User: The target is OmpA from Pseudomonadaceae: MVRFAQSAEGQAIVAQSGFVAQTVQALKVQPTAQMPADYQALARKAERLSVNFRFAQGSARLDNKAQQDLKRVAEYLKTSDKLNQHVTLVGFGDAKSDPARAALLSRLRAMAVRRELLKSGVTFRDIVGLGDEMPVATNEIDDGRIKNRRVEVWVQ

The starting design is a 75-residue minibinder: PRSLAEAGGPGYVEEMLRFARELIRSFREDPDPDPELAAEALALGRRLREDLPDNPEARRLAELMFEAIREARAA

Folding the sequences together gives this model.
Amino acid sequence: MVRFAQSAEGQAIVAQSGFVAQTVQALKVQPTAQMPADYQALARKAERLSVNFRFAQGSARLDNKAQQDLKRVAEYLKTSDKLNQHVTLVGFGDAKSDPARAALLSRLRAMAVRRELLKSGVTFRDIVGLGDEMPVATNEIDDGRIKNRRVEVWVQ
Amino acid sequence: PRSLAEAGGPGYVEEMLRFARELIRSFREDPDPDPELAAEALALGRRLREDLPDNPEARRLAELMFEAIREARAA
Repeated sequence: MVRFAQSAEGQAIVAQSGFVAQTVQALKVQPTAQMPADYQALARKAERLSVNFRFAQGSARLDNKAQQDLKRVAEYLKTSDKLNQHVTLVGFGDAKSDPARAALLSRLRAMAVRRELLKSGVTFRDIVGLGDEMPVATNEIDDGRIKNRRVEVWVQ
Repeated sequence: PRSLAEAGGPGYVEEMLRFARELIRSFREDPDPDPELAAEALALGRRLREDLPDNPEARRLAELMFEAIREARAA
């Protein structure tokens, strides 16, 4: 999957078509010792979709970009019976509360994404909240915290 | 399926109800609740009533959630 999209040929095809290179892809993620145990276990058996969903602070609602991304993810999940058999949503947050509360909040966000995908006909198995673990950007500025407040979609 | 409860499968309802109980307990034990967590929990309470309209336990837990958050904020 990833090799074609990363090749010179794959990039040239996307550029020639005039489409935005936002195709949903399933990516193999290599587990590392720095990852939480639950995330390592998931990475061994599943693949992460290339799209994730971001959240505004203090809101249960997904923004317009997230709604557009939901449509693309739902379409991807519905066109592959094997990939739709076991879908896991993993929620994350920024570093602003104790770990137990951060885990509850990240799980609530994953539940919000699940609810919207269920409306689109996607069947789910699991939700995990990882709180402030695995930041993808610095938590010291608002732009980084926005990137950390996310939900990832995993398929197996 | 005609409803989200049916679309979510047999375990979906029980998972939502169990998590609602965890949240209610969290707010009853927390003298200064995280405002963002409270906002998300209120949203879940509303979804319990929207998605499970014929489930009396879902209705009861939604009301307990709203009450627990109000009481935590008043303390």

Where does it sit?

Advisor: Along a target helix whose nonpolar Leu104, Leu105, Leu108, Met111 and Leu118 lie among arginines, and against the neighbouring Gln57–Ala60 loop. All structures and outcomes here are computed predictions, untested by experiment.

User: Is Ala7→Gly + Glu36→Asn predicted to be a weaker or stronger partner?

Advisor: Far weaker, it appears. Binder Ala7, in helix 1, only grazes target Leu118, while Glu36, in helix 3, rests against the target loop and forms salt bridges with Lys96 and Arg109. The mutant has no reliable placement. Lost charge pairing or a helix loosened by glycine could be responsible.

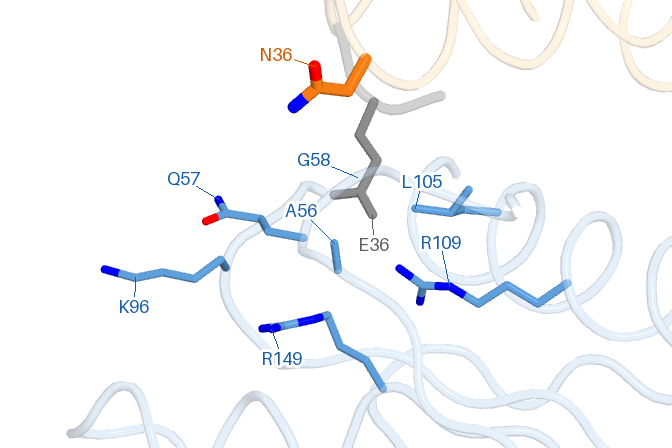
Glu36→Asn, with the old side chain gray, the new one orange, and target residues including Lys96 and Arg109 blue. Dashes in these pictures mark polar contacts in a single prediction; the discussion ignores those that don't recur across predictions.

User: Does Ala43→Ile + Arg47→Lys weaken or strengthen modelled binding?

Advisor: It weakens it. In binder helix 3, Ala43 brushes target Ala60, and Arg47 lies against target Arg115 despite their like charges. Isoleucine may crowd the loop, or lysine may pack less well, but the mutant's position is too uncertain to tell.

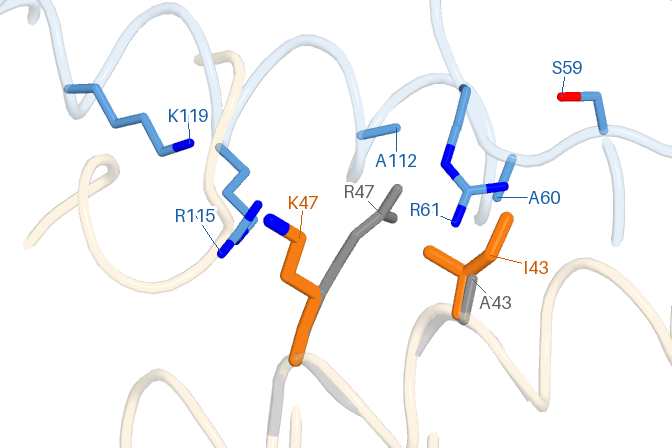
Ala43→Ile + Arg47→Lys overlaid on the reference pose, near target Ala60 and Arg115.

User: Would leaving Arg47→Tyr off the panel mean missing a better binder?

Advisor: No, predicted binding declines sharply. Tyrosine removes the like charge beside target Arg115, yet no dependable complex emerges. Its rigid ring may fit poorly there.

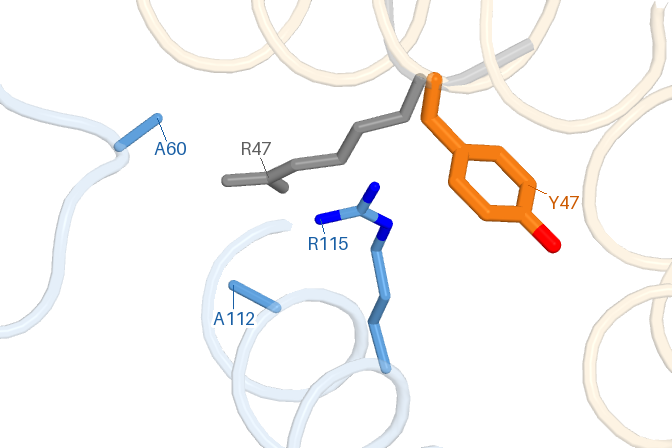
Arg47→Tyr overlaid on the reference pose, near target Ala112 and Arg115.

User: Describe the change in predicted affinity from Ala7→Phe + Glu36→Arg.

Advisor: It falls steeply, and the binder cannot be placed with confidence. Arginine puts a positive charge where glutamate pairs with target Lys96 and Arg109, so repulsion is plausible, though the bulky phenylalanine near target Leu118 may contribute.

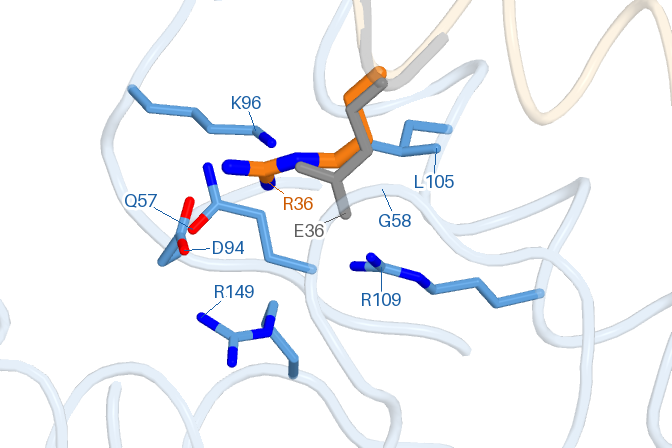
Glu36→Arg overlaid on the reference pose, near target Lys96 and Arg109.

User: Should Glu15→Ile be considered a gain-of-binding mutant?

Advisor: No, a large loss is predicted. Binder Glu15, in helix 2, forms salt bridges with target Arg107 and Arg114. Isoleucine can make neither, which probably explains why the mutant finds no convincing fit.

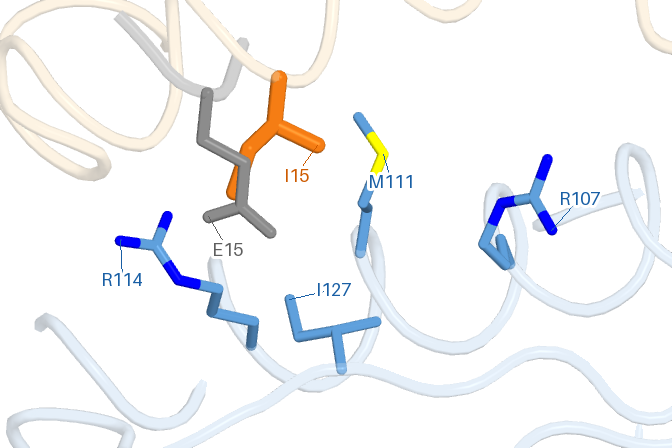
Glu15→Ile beside target Arg107, Met111 and Arg114.

User: Is Ala7→Leu + Asp30→Ser a weaker or stronger partner?

Advisor: Stronger, by prediction, and it becomes the reference, the design that mutants are built on and compared with. Binder Leu7 packs against target Leu118, which alanine hardly reaches. Ser30, in a binder loop, gives up a salt bridge to target Arg101, but binder Ser26 gains hydrogen bonds to that arginine. Either mutation could supply the gain.

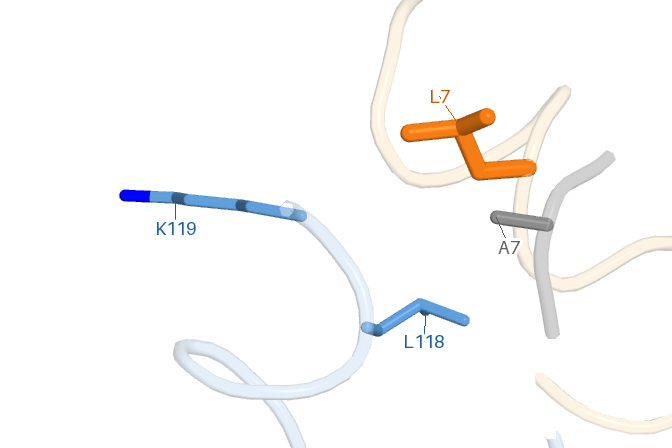
Ala7→Leu beside target Leu118 and Lys119.

User: Does Glu36→Trp + Leu37→Gln weaken or strengthen computed binding?

Advisor: It weakens it greatly. In the reference, binder Glu36 pairs with target Lys96, and Leu37 sits against target Arg101, Leu104 and Leu105. The mutant has no trustworthy pose. Polar glutamine probably suits those leucines badly, and tryptophan may be too large beside the loop.

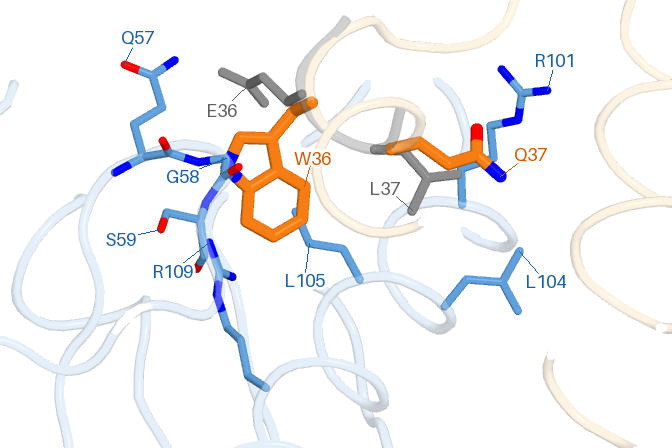
Glu36→Trp + Leu37→Gln overlaid on the reference pose, near target Gly58, Leu104 and Leu105.

User: Would skipping Leu37→Ile mean missing a better binder?

Advisor: No, modelled binding declines. Isoleucine still touches target Arg101 and Leu105 but loses Leu104. Binder Leu23 also leaves target Leu108, and Ser26 loses its hydrogen bonds to Arg101. Branching nearer the backbone seems to unsettle the fit, even with similar hydrophobicity.

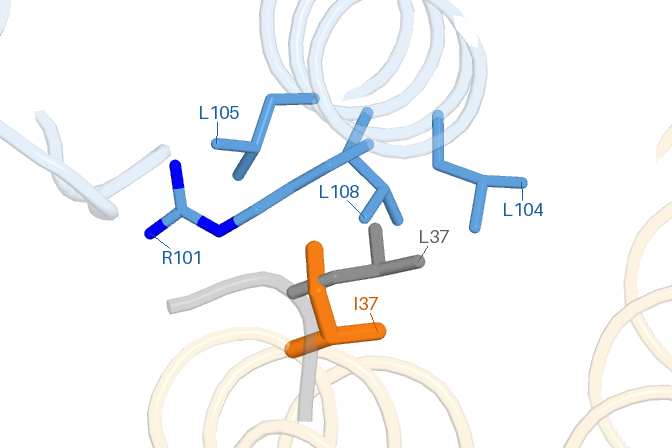
Leu37→Ile beside target Arg101, Leu104 and Leu105.

User: How does predicted affinity change with Glu22→Val + Glu36→Tyr?

Advisor: It holds about steady, so the reference stays. Val22, in binder helix 2, mostly loses glutamate's contact with target Leu104, and Tyr36 trades the Lys96 salt bridge for packing against target Gly58. Binder Glu15 gains target Ile127, while Ser26 releases Arg101. A negative charge at 36 is apparently dispensable in this combination.

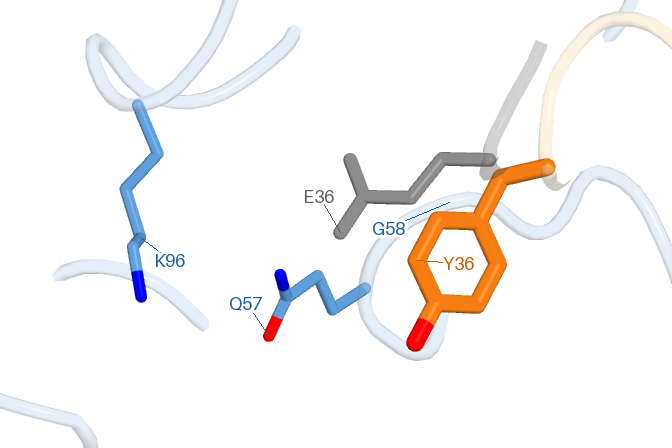
Glu36→Tyr beside target Gln57, Gly58 and Lys96.

User: Should Glu36→Asp + Leu44→Phe count as a gain-of-binding mutant?

Advisor: Yes, it gains predicted binding and becomes the reference. Phe44, in binder helix 3, keeps leucine's contact with target Leu108 and also reaches Met111. The shorter Asp36 rests against target Gly58 instead of pairing with Lys96. Fuller coverage of the nonpolar surface is a plausible cause, but the two effects cannot be separated.

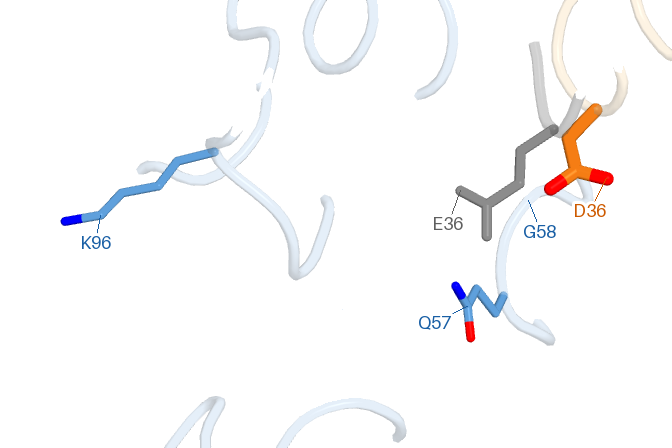
Glu36→Asp beside target Gln57, Gly58 and Lys96.

User: Is Phe19→Ala + Glu40→Ser expected to be a weaker or stronger partner?

Advisor: Weaker, it appears. Phe19, in binder helix 2, spans target Leu104, Arg107, Leu108 and Met111, whereas alanine reaches only Met111. Ser40, in helix 3, hydrogen-bonds to the backbone of target Gly58 and Ala60 but loses glutamate's packing against Ser59 and Ala60. Both smaller side chains probably leave surface uncovered.

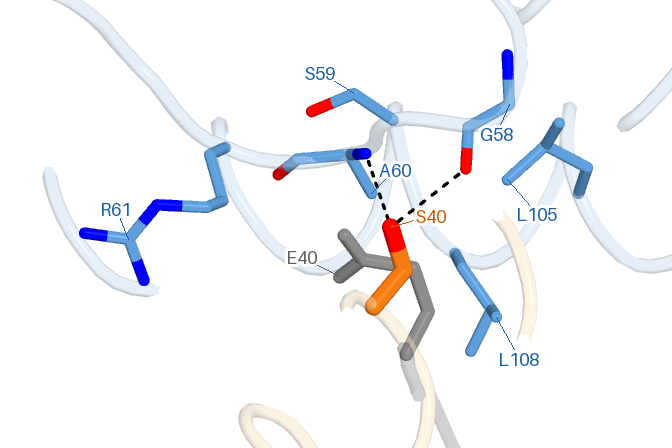
Glu40→Ser beside target Gly58, Ser59 and Ala60.

User: Does Leu4→Met + Arg47→Asp weaken or strengthen predicted binding?

Advisor: Neither; it is about steady, and the reference stays. Met4, in binder helix 1, keeps target Arg115 and Leu118 and adds Lys119, while Asp47 replaces the like-charge contact with a salt bridge to Arg115. However, binder Asp36 and Glu40 lose contacts with the target loop, and Asp36 approaches the acidic target Asp94. The gains and losses may cancel.

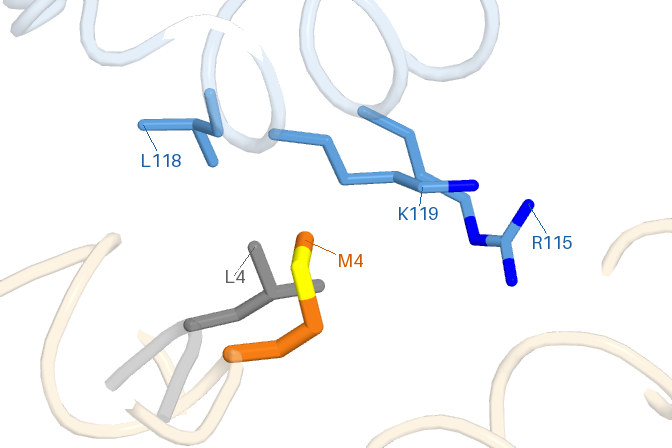
Leu4→Met beside target Arg115, Leu118 and Lys119.

User: Would omitting Phe19→Asp + Arg47→Pro mean missing a better binder?

Advisor: No, computed binding declines. Binder Asp19 gains a salt bridge to target Arg107, but loses Leu104 and puts a charge against nonpolar Leu108 and Met111, which is probably costly. Pro47 still touches target Arg115 but may distort helix 3. Binder Leu7 and Leu37 also lose packing.

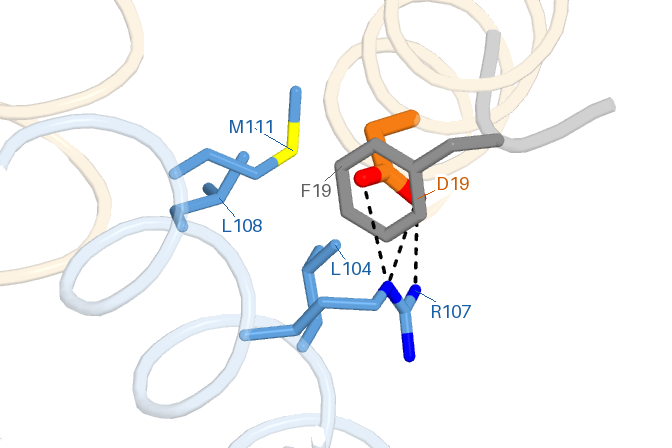
Phe19→Asp beside target Leu104, Arg107, Leu108 and Met111.

User: Describe the change in predicted affinity from Glu40→Met.

Advisor: It rises, and this mutant becomes the reference. Methionine gives up glutamate's hydrogen bond to the target Ala60 backbone, keeps packing against Ser59 and Ala60, and adds Gly58, Leu105 and Leu108. Its flexible, nonpolar chain seems to fill the space between the target's loop and helix. Binder Asp36 also gains a hydrogen bond to target Gln57.

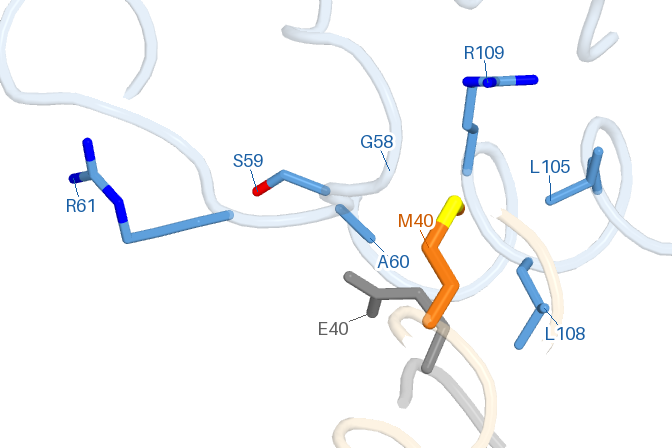
Glu40→Met beside target Gly58, Ala60, Leu105 and Leu108.

User: Should Asp36→Thr be considered a gain-of-binding mutant?

Advisor: No, it loses predicted binding. Binder Asp36 now hydrogen-bonds to target Gln57, pairs with Lys96, and lies against Gly58 and Leu105. Threonine only skims this surface, and binder Asp34 loses its own bridge to Lys96. A short, branched, neutral residue seems unable to sustain that network.

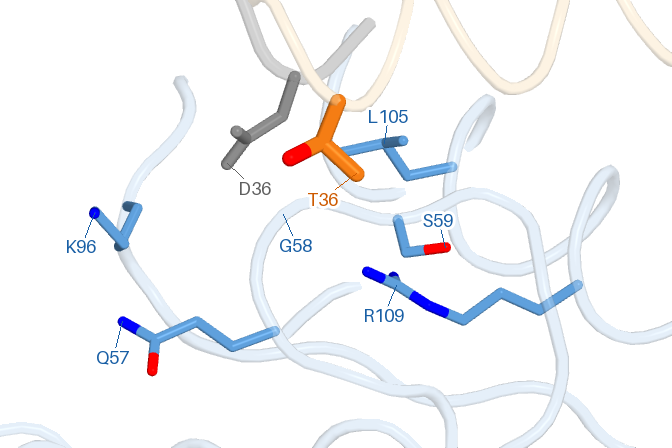
Asp36→Thr beside target Gln57, Gly58 and Lys96.

User: Is Phe19→Ala + Ser30→His a weaker or stronger partner?

Advisor: Weaker, by prediction. Binder Ala19 again retains only target Met111. His30 exchanges serine's hydrogen bond to target Arg101 for packing and bonds to target Asp98, while binder Asp32 loses its backbone bond to Arg101. Every mutant lacking the Phe19 ring fares worse, which suggests it matters, although each carries a second mutation.

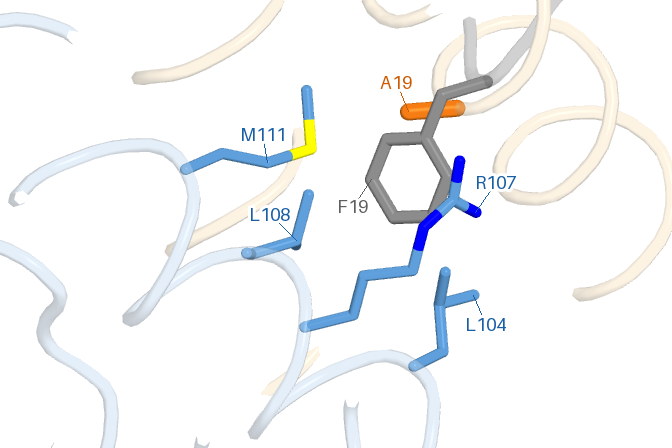
Phe19→Ala beside target Leu104, Arg107, Leu108 and Met111.

User: Does Tyr12→Phe + Leu37→Trp weaken or strengthen modelled binding?

Advisor: It weakens it severely, leaving no credible bound arrangement. Tyr12, in binder helix 2, lies against target Arg114 and Leu118, and Leu37 against Leu104 and Leu105. Tryptophan may overfill a spot where even isoleucine does worse, though losing the tyrosine hydroxyl could also matter.

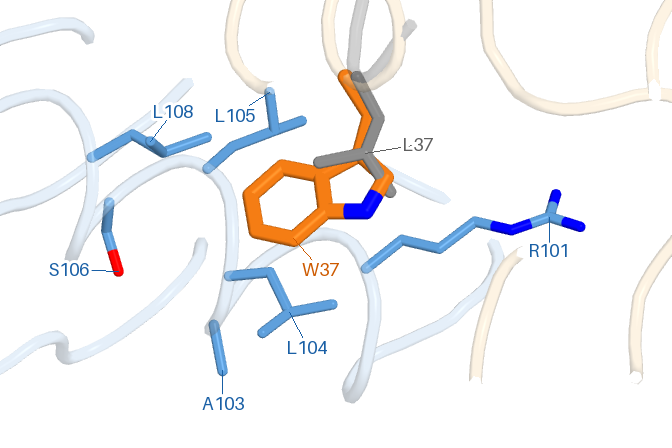
Leu37→Trp overlaid on the reference pose, near target Leu104 and Leu105.

User: Which design is best overall?

Advisor: The one carrying Ala7→Leu + Asp30→Ser + Glu36→Asp + Glu40→Met + Leu44→Phe. It has a confidently modelled interface and is predicted to bind far better than the start: PRSLAELGGPGYVEEMLRFARELIRSFRESPDPDPDLAAMALAFGRRLREDLPDNPEARRLAELMFEAIREARAA

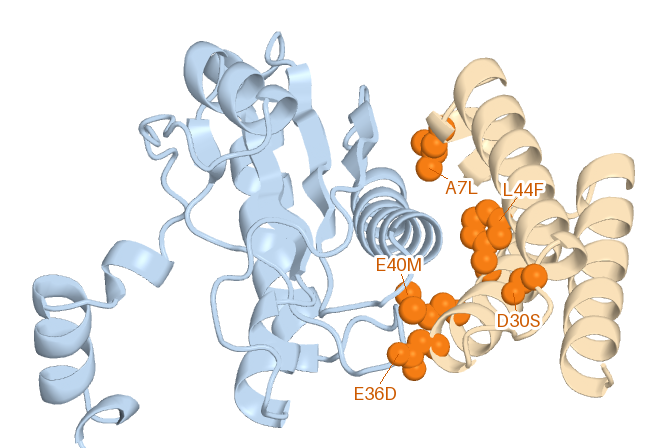
The final complex, with the target pale blue, the binder pale orange and the mutated side chains as orange spheres.

User: What does this target want from a binder?

Advisor: The predictions favor well-fitted nonpolar coverage of its helix, from binder Phe19, Leu23, Leu37 and Phe44 across Leu104 to Met111, and from Leu4, Leu7 and Tyr12 around Leu118. Binder Met40, linking the target's helix and loop, is the one gain traceable to a single mutation.

Around that core they favor polar partners: binder Glu15 for target Arg114, Asp36 for Gln57 and Lys96, and Ser30 for Arg101. They argue against removing the acid at binder position 15, reshaping Leu37, and placing threonine at 36 or tyrosine at 47. With less certainty, they also disfavor shrinking or charging Phe19 and making position 36 positive. An added salt bridge need not help when contacts elsewhere are lost.